The starting design is a nanobody modelled against a largely helical face of acyl carrier protein from a Micrarchaeota archaeon. Every structure and outcome described here comes from computation, not from binding measurements.

Target sequence: MDKKEVEKKVKGVVADVFDVSVKKLTPETDFVDDLHAKSMEIVELLAALEMEFGFRIPQRGVRDNRTVGQAVEYMYKRAKKLKK

Starting nanobody: QVQLVESGGGSVQAGGSLRLSCAASGYTGGILVFGWFRQAPGKEREGVAALIPERGRTYYADSVKGRFTVSLDNAKNTVYLQMNSLKPEDTALYYCAAIQNTGPYLSPPDVYEYWGQGTQVTVSA

Predicted structure:
């Protein structure tokens, strides 16, 4: 799965969870400051991403990645690492 | 303490259908997420479907979209996974899992705290 496909999947999930248009999402979009994420939205986002990508996301993947761009990079690296 | 009991597994031929059930009990808050996962021999456990009870939202792995449907019966506290158009690659041990809402505290995001023992689904060519 290349990075462009990962970006499409992540943005699609984020758009669904936060009820926003995919067109409004940029790499700099901040989950807290721009999308107003609270604990419940974060839990839903993680559950959705885990289903979309088929692997579990560790707690550090949540705490260290505040923007859509950071989430895309994290998911891309993790998807590559778990592919053998 | 939350208890999850799966049922409904079995053997079917490709193209067939099965419905898995997961009865939930013993929780004091609401359930934030119900998840269905599966693990085939020699493979990692993978996500299949998730349901967010409060919002009624559902999410699916690409490999099962359009074939599987997750639903919740609130009166029975039972989550279902309807599996249609089954393929041999769907053969796996299927687990129900949950994240409990305990007021202002949430379970760590990378841990579903509660898991069932699993129910086997075998799909023959």
């Amino acid at each position: 799965m290349d990075k462009k496909e990962v970006e499409k999947k992540v943005k699609g999930v984020v758009a669904d969870v936060f009820d926003v248009s995919v067109k409004k999402l940029t790499p700099e979009t901040d989950f807290v400051d721009d999308l107003h994420a609270k604990s419940m939205e974060i839990v839903e986002l993680l559950a959705a991403l885990e289903m979309e990508f088929g692997f579990r996301i560790p707690q550090r993947g949540v705490r260290d990645n505040r923007t859509v761009g950071q989430a895309v990079e994290y998911m891309y690296k993790r998807a590559k690492k778990l592919k053998k | 303490q939350v208890q999850l009991v799966e049922s409904g597994g079995g053997s079917v031929q490709a193209g067939g259908s099965l419905r898995l059930s997961c009865a939930a009990s013993g929780y004091t808050g609401g359930i934030l997420v119900f998840g269905w996962f599966r693990q085939a021999p020699g493979k990692e456990r993978e996500g299949v479907a998730a349901l967010i009870p409060e919002r009624g939202r559902t999410y699916y792995a690409d490999s099962v979209k359009g074939r599987f449907t997750v639903s919740l019966d609130n009166a029975k506290n039972t989550v279902y996974l309807q599996m249609n158009s089954l393929k041999p690659e769907d053969t796996a041990l299927y687990y129900c899992a949950a994240i409990q809402n305990t007021g202002p505290y949430l379970s760590p995001p990378d841990v579903y705290e509660y898991w069932g023992q699993g129910t086997q689904v075998t799909v023959s060519a």

Numbering runs sequentially along each chain, without an antibody scheme. In the binder's CDR2 loop, Ile52, Arg55 and Tyr59 gather around target Glu44, while Arg55 and Arg57 pair with target Asp19. CDR1 meets target Met40, CDR3 lies against target Ser39, Arg56 and Gln59, and the framework adds salt bridges to target Lys9 and Glu52. Each candidate makes one mutation in the incumbent, the best binder so far.

What happens with valine in place of Ile52, which rests against target Glu44?

Result: The prediction is essentially unchanged, and the incumbent stays. Valine still meets target Glu44, suggesting that a slightly smaller aliphatic side chain can do the same job.

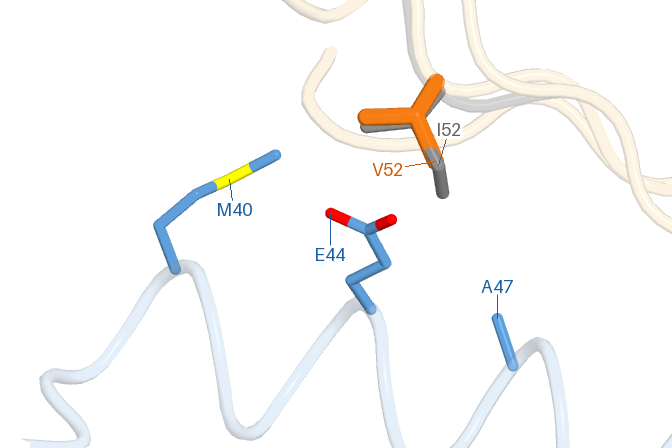
Valine in place of Ile52 near target Met40, Glu44 and Ala47, with the old side chain gray, the new one orange and target residues blue. In every panel, a dashed line is a polar contact in that particular model; the description keeps to bonds found in a majority of the models.

Binder Arg55 forms salt bridges with target Asp19 and Glu44 and a hydrogen bond to the backbone of target Val17. How does methionine fare in its place?

Result: The predicted loss is large, and no reliable binding pose emerges. Methionine is long and flexible but has neither a charge nor a side-chain hydrogen-bond donor, which this acidic patch probably needs.

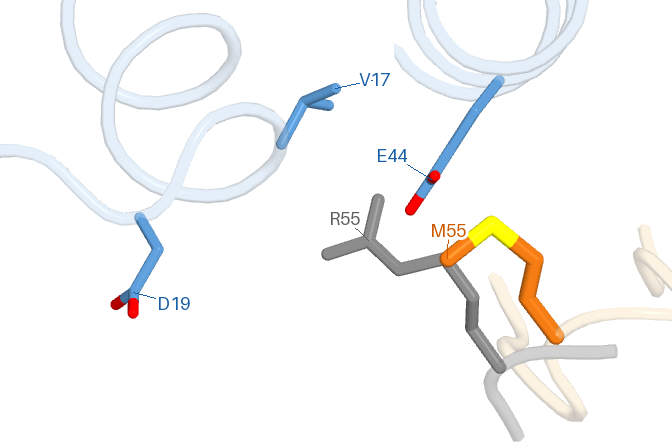
Methionine in place of Arg55, beside target Val17, Asp19 and Glu44.

What about leucine in place of Arg55, the same link to target Val17, Asp19 and Glu44?

Result: This is a predicted loss. Leucine only grazes target Glu44, and binder Arg57 loses its salt bridge to target Asp19. As with methionine, the missing polar contacts are the likely cause.

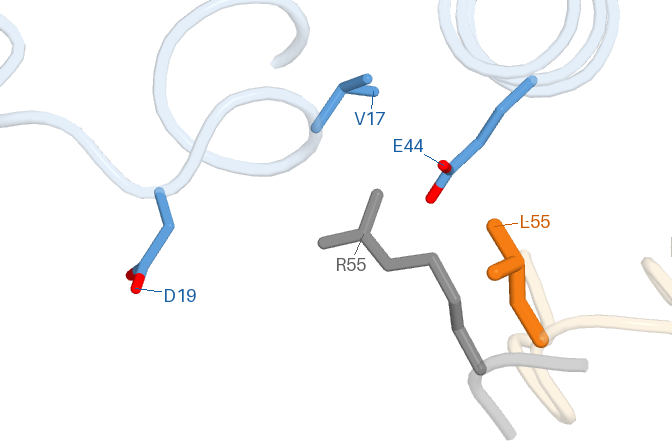
Leucine in place of Arg55, beside target Val17, Asp19 and Glu44.

How does the binder respond to histidine in place of Ile52, against target Glu44?

Result: A large predicted loss follows, with no dependable pose. A flat, polar ring may fit poorly in a space that accepts isoleucine and valine.

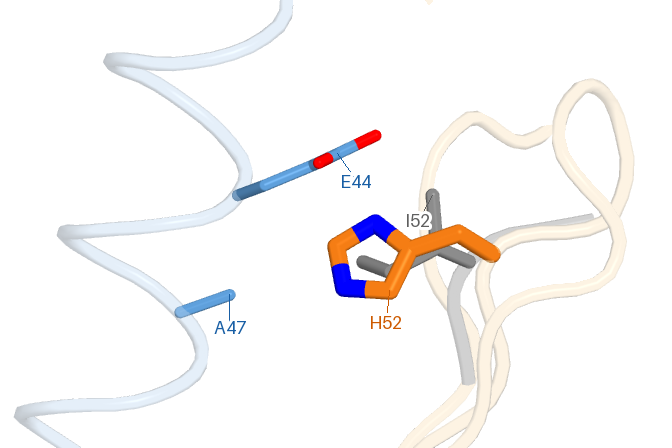
Histidine in place of Ile52, with target Glu44 and Ala47.

And arginine in place of Ile52, at that same contact with target Glu44?

Result: Again the predicted loss is large, and the binder cannot be placed with confidence. Opposite charges help only if they can meet, and arginine may be too long and polar for this spot.

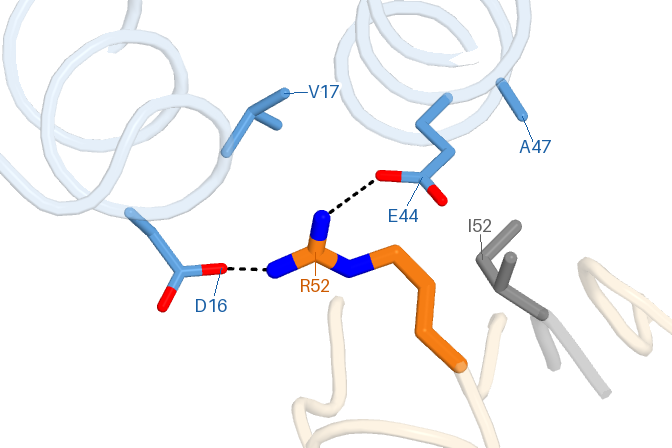
Arginine in place of Ile52, among target Asp16, Val17, Glu44 and Ala47.

Binder Arg57 pairs with target Asp19 and hydrogen-bonds to the backbone of target Asp16. What does tryptophan do in its place?

Result: It brings a large predicted loss and leaves the pose uncertain. Removing the positive charge and adding a rigid, bulky ring could both contribute.

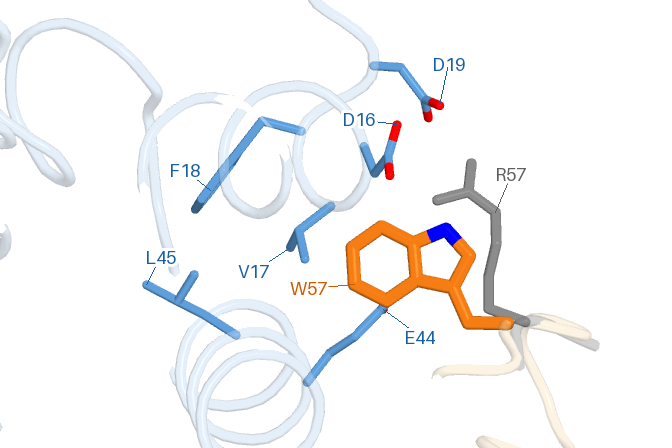
Tryptophan in place of Arg57, laid onto the earlier pose near target Asp16, Val17, Asp19 and Glu44.

In CDR3, what follows from phenylalanine in place of Tyr112, which leans on target Arg56?

Result: There is no clear predicted change, so the starting design remains the incumbent. The ring now meets target Ala47, and binder Asp110 gains a salt bridge to target Arg56. The tyrosine hydroxyl appears dispensable.

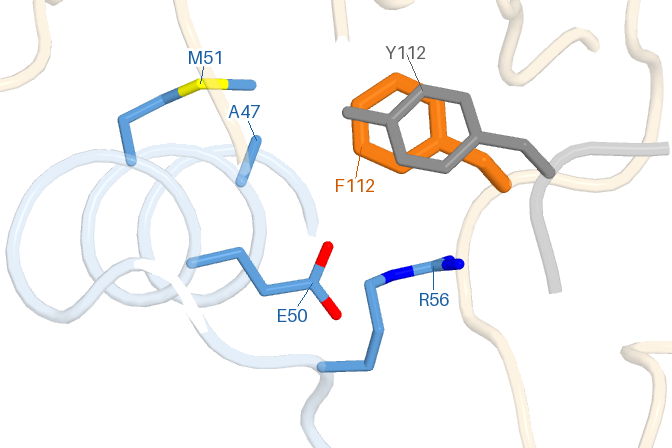
Phenylalanine in place of Tyr112, with target Ala47, Glu50, Met51 and Arg56.

Binder Glu54 only brushes target Met40. What comes of arginine in its place?

Result: A predicted gain makes this candidate the incumbent, and Arg54 is carried forward. It packs against target Met40 and forms salt bridges with target Glu41 and Glu44, although binder Tyr59 gives up its hydrogen bond to the latter. The benefit may come from the new contacts, from removing a negative charge near an acidic surface, or from both.

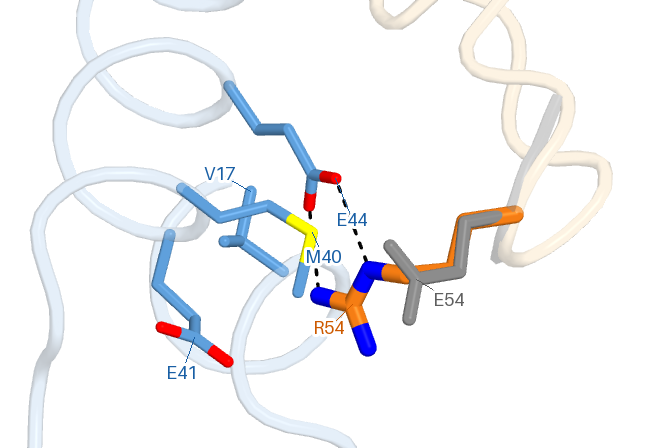
Arginine in place of Glu54 near target Met40, Glu41 and Glu44, with the old binder laid onto the new pose.

How does isoleucine do in place of Arg54, which now engages target Met40, Glu41 and Glu44?

Result: The candidate shows a predicted loss. Isoleucine keeps the contact with target Met40 but cannot form the salt bridges, and binder Leu32 loses touch with target Met40 and Glu44. Nonpolar packing alone seems insufficient here.

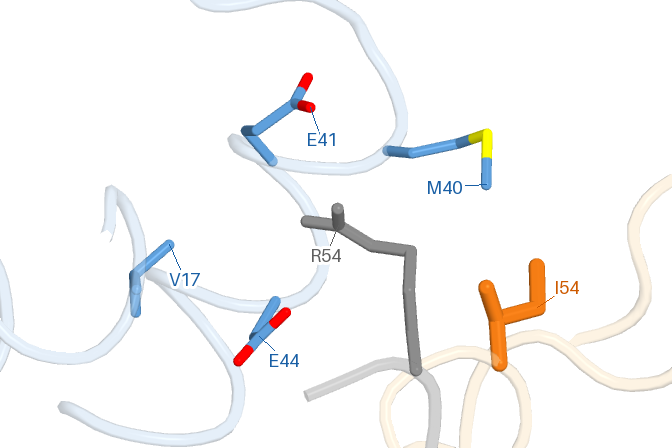
Isoleucine in place of Arg54, with target Val17, Met40, Glu41 and Glu44.

What if glycine stands in place of Arg54, the neighbor of target Met40, Glu41 and Glu44?

Result: A loss is predicted. Glycine makes no lasting contact with the target, and binder Leu32 comes away from target Val43 and Glu44. The position probably needs a side chain to reach across the gap.

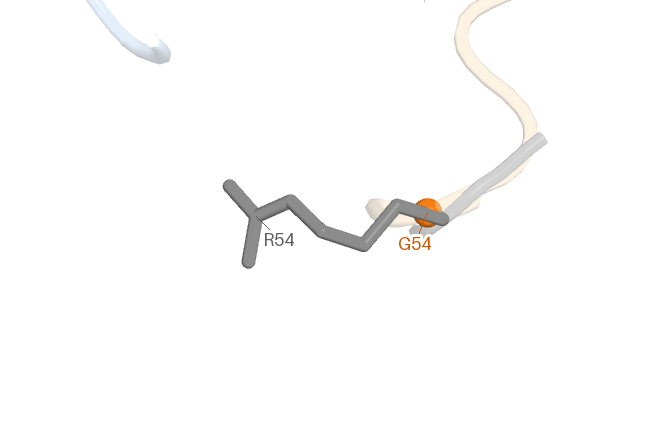
Glycine in place of Arg54, with the old binder laid onto the new pose and no target residue close enough to draw.

Binder Pro108 makes only glancing contact with target Gln59 in the incumbent. What is the effect of leucine in its place?

Result: The prediction stays about level, and proline is retained. Leucine touches target Gln59 just as lightly, which may explain the tolerance. New contacts elsewhere, including binder Tyr105 against target Val43, bring no clear advantage.

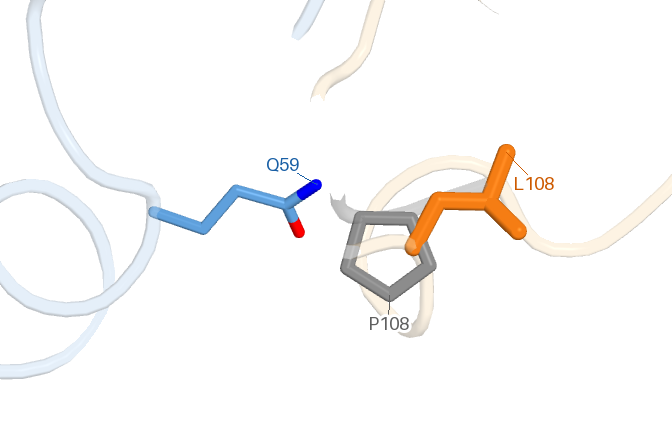
Leucine in place of Pro108, beside target Gln59.

In CDR1, what happens with tryptophan in place of Val33, which sits against target Ala47?

Result: The mutation causes a large predicted loss, with no trustworthy pose. Valine already reaches the small alanine, so there is probably little room for a double ring.

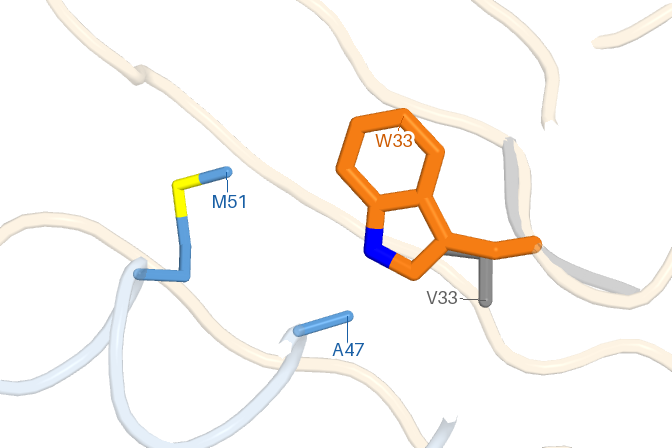
Tryptophan in place of Val33, laid onto the earlier pose beside target Ala47 and Met51.

Binder Arg54 lies on target Met40 and pairs with target Glu41 and Glu44. How does glutamine compare in its place?

Result: Neither gain nor loss is evident in the prediction, and Arg54 stays. Glutamine keeps the packing on target Met40, while binder Tyr59 recovers its hydrogen bond to target Glu44. The salt bridges therefore seem optional, and a long, polar side chain without a negative charge may be enough.

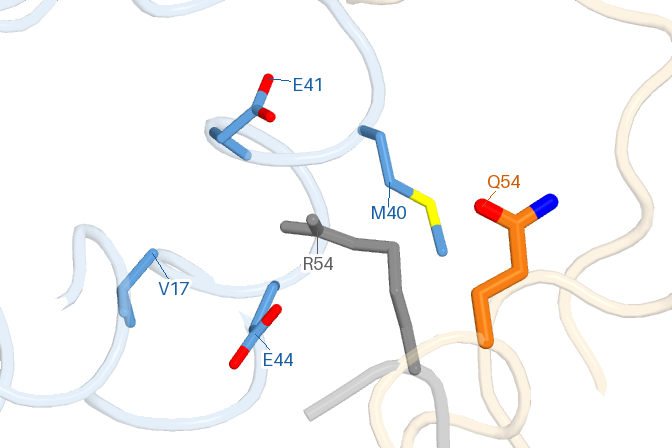
Glutamine in place of Arg54, with target Val17, Met40, Glu41 and Glu44.

With Arg54 now in the binder, what does histidine do in place of Ile52, still resting on target Glu44?

Result: As before, the predicted loss is large and the pose unresolved. The same outcome in both backgrounds suggests a local mismatch that the nearby arginine does not relieve.

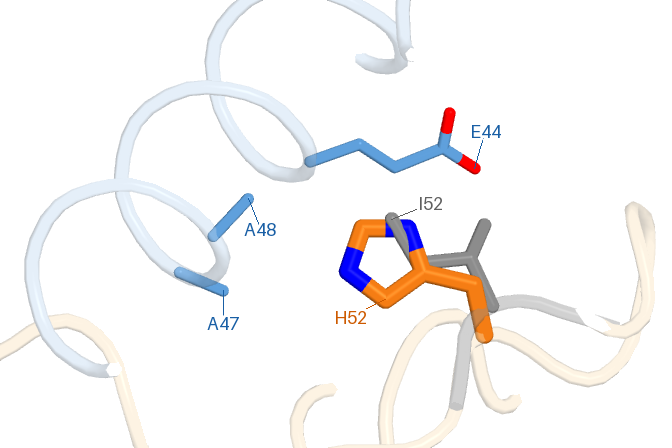
Histidine in place of Ile52, with target Glu44, Ala47 and Ala48.

What follows from proline in place of Arg54, at its contacts with target Met40, Glu41 and Glu44?

Result: Proline gives a predicted loss. It still meets target Met40, but the salt bridges vanish, the binder shifts, and its Leu32 leaves target Met40 and Glu44. Like isoleucine and glycine, proline offers no polar side chain, and its constrained backbone may also reshape the loop.

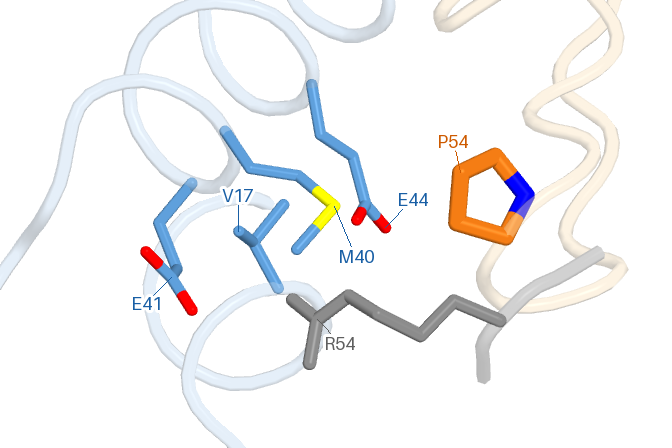
Proline in place of Arg54, with target Val17, Met40, Glu41 and Glu44.

In the incumbent, binder Tyr112 just skims target Ala47 and Met51. How does leucine fare in its place?

Result: The outcome is a predicted loss. Leucine finds no consistent partner, and other contacts lapse, including binder Ile99 against target Val43. Given the earlier tolerance of phenylalanine, an aromatic ring may help support CDR3 even when it scarcely touches the target.

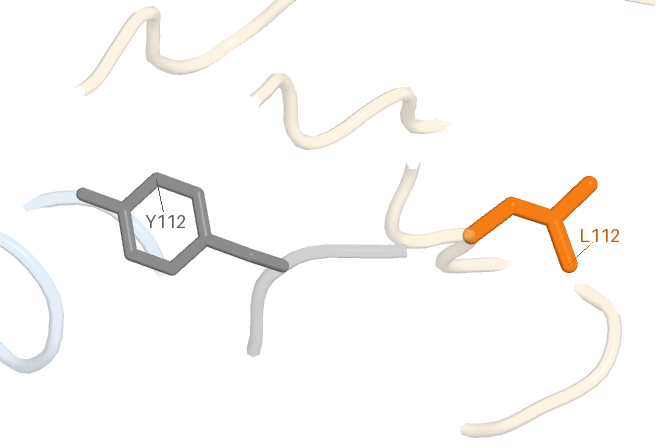
Leucine in place of Tyr112, with the old binder laid onto the new pose and no target residue near enough to show.

What about methionine in place of Val33, at the contact with target Ala47?

Result: A large loss is predicted. The binder moves, and methionine makes only faint contact with target Val43 and Ala47. Together with the tryptophan candidate, this suggests that a larger side chain fits badly here even when it is flexible.

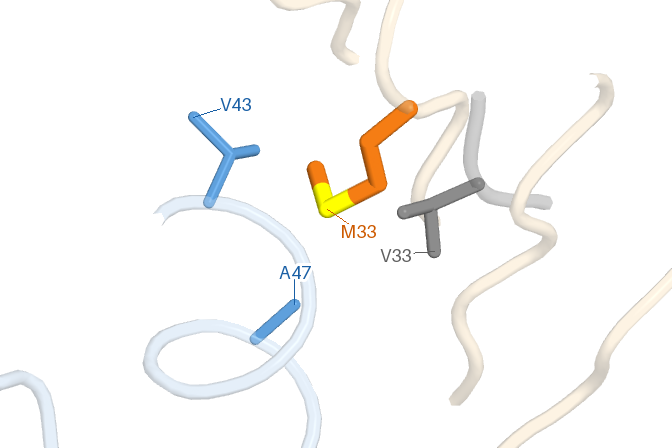
Methionine in place of Val33, beside target Val43 and Ala47.

How does the binder respond to leucine in place of Ile52, which packs against target Glu44?

Result: The predicted gain is large, and Leu52 joins Arg54 in the new incumbent. Leucine still rests on target Glu44, while binder Arg55 gains packing against target Val17 and Glu44 and a salt bridge to target Glu41. Leucine has the same atoms as isoleucine but branches one carbon farther from the backbone, which may let the surrounding loop settle more closely.

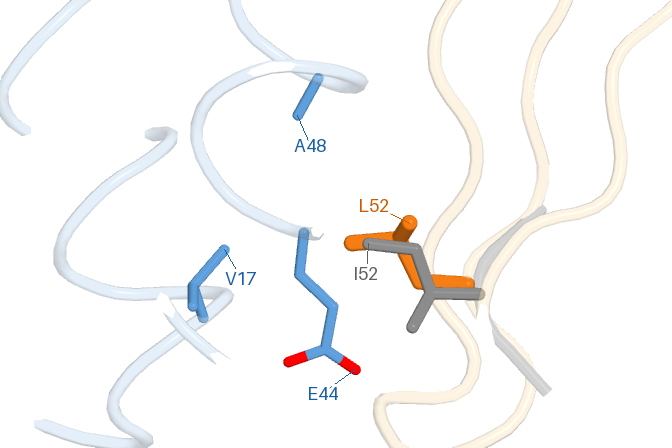
Leucine in place of Ile52, with target Val17, Glu44 and Ala48.

Binder Pro108 now lies against target Ser39, Met40 and Val43. What comes of glutamate in its place?

Result: This brings a large predicted loss, and the incumbent stands. Glutamate forms a salt bridge with target Arg56, but the pose shifts and binder Arg55 loses its newly gained contacts. A charge probably suits this mostly nonpolar patch poorly, whereas the leucine tolerated earlier, in a different setting, is nonpolar like proline.

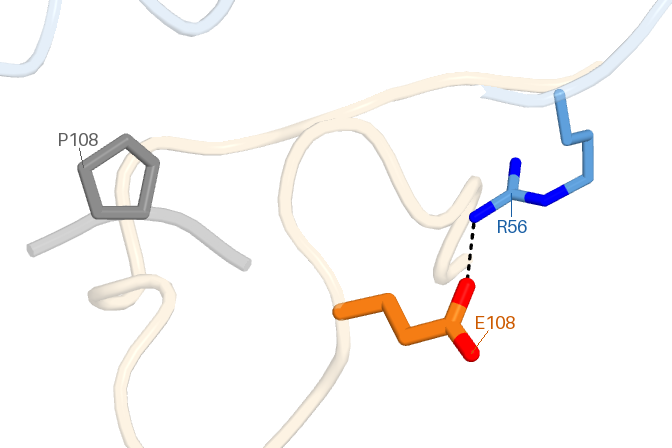
Glutamate in place of Pro108 near target Arg56, with the old binder laid onto the new pose.

The best design overall carries leucine in place of Ile52 and arginine in place of Glu54. It shows a large predicted gain over the start, and its interface is modelled with confidence.

Final nanobody: QVQLVESGGGSVQAGGSLRLSCAASGYTGGILVFGWFRQAPGKEREGVAALLPRRGRTYYADSVKGRFTVSLDNAKNTVYLQMNSLKPEDTALYYCAAIQNTGPYLSPPDVYEYWGQGTQVTVSA

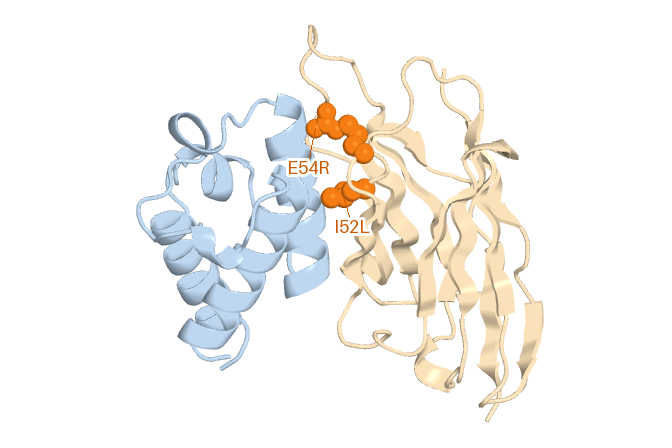
The whole final complex, with the target pale blue, the binder pale orange and the mutated side chains, Leu52 and Arg54, as orange spheres.

Against this target, the predictions favor a CDR2 that brings positive and polar groups to the acidic surface. In the final model, binder Arg54 and Arg55 pair with target Glu41 and Glu44, while binder Arg57 and Tyr59 engage target Asp16. Arginine is best kept at binder positions 55 and 57, and position 54 accepts a long polar side chain, either arginine or glutamine. Position 52 prefers an aliphatic side chain, with leucine the best of those tried.

Around that center, the predictions favor a compact valine at binder position 33, an aromatic ring at 112 and a nonpolar residue at 108. Binder Leu32, Ile99 and Pro108 cover the patch around target Met40 and Val43, and the framework keeps its salt bridges to target Lys9 and Glu52. The binder changes they argue against are extra bulk at 33, histidine or arginine at 52, acidic or nonpolar residues and glycine at 54, hydrophobic replacements at 55 and 57, glutamate at 108, and removal of the ring at 112.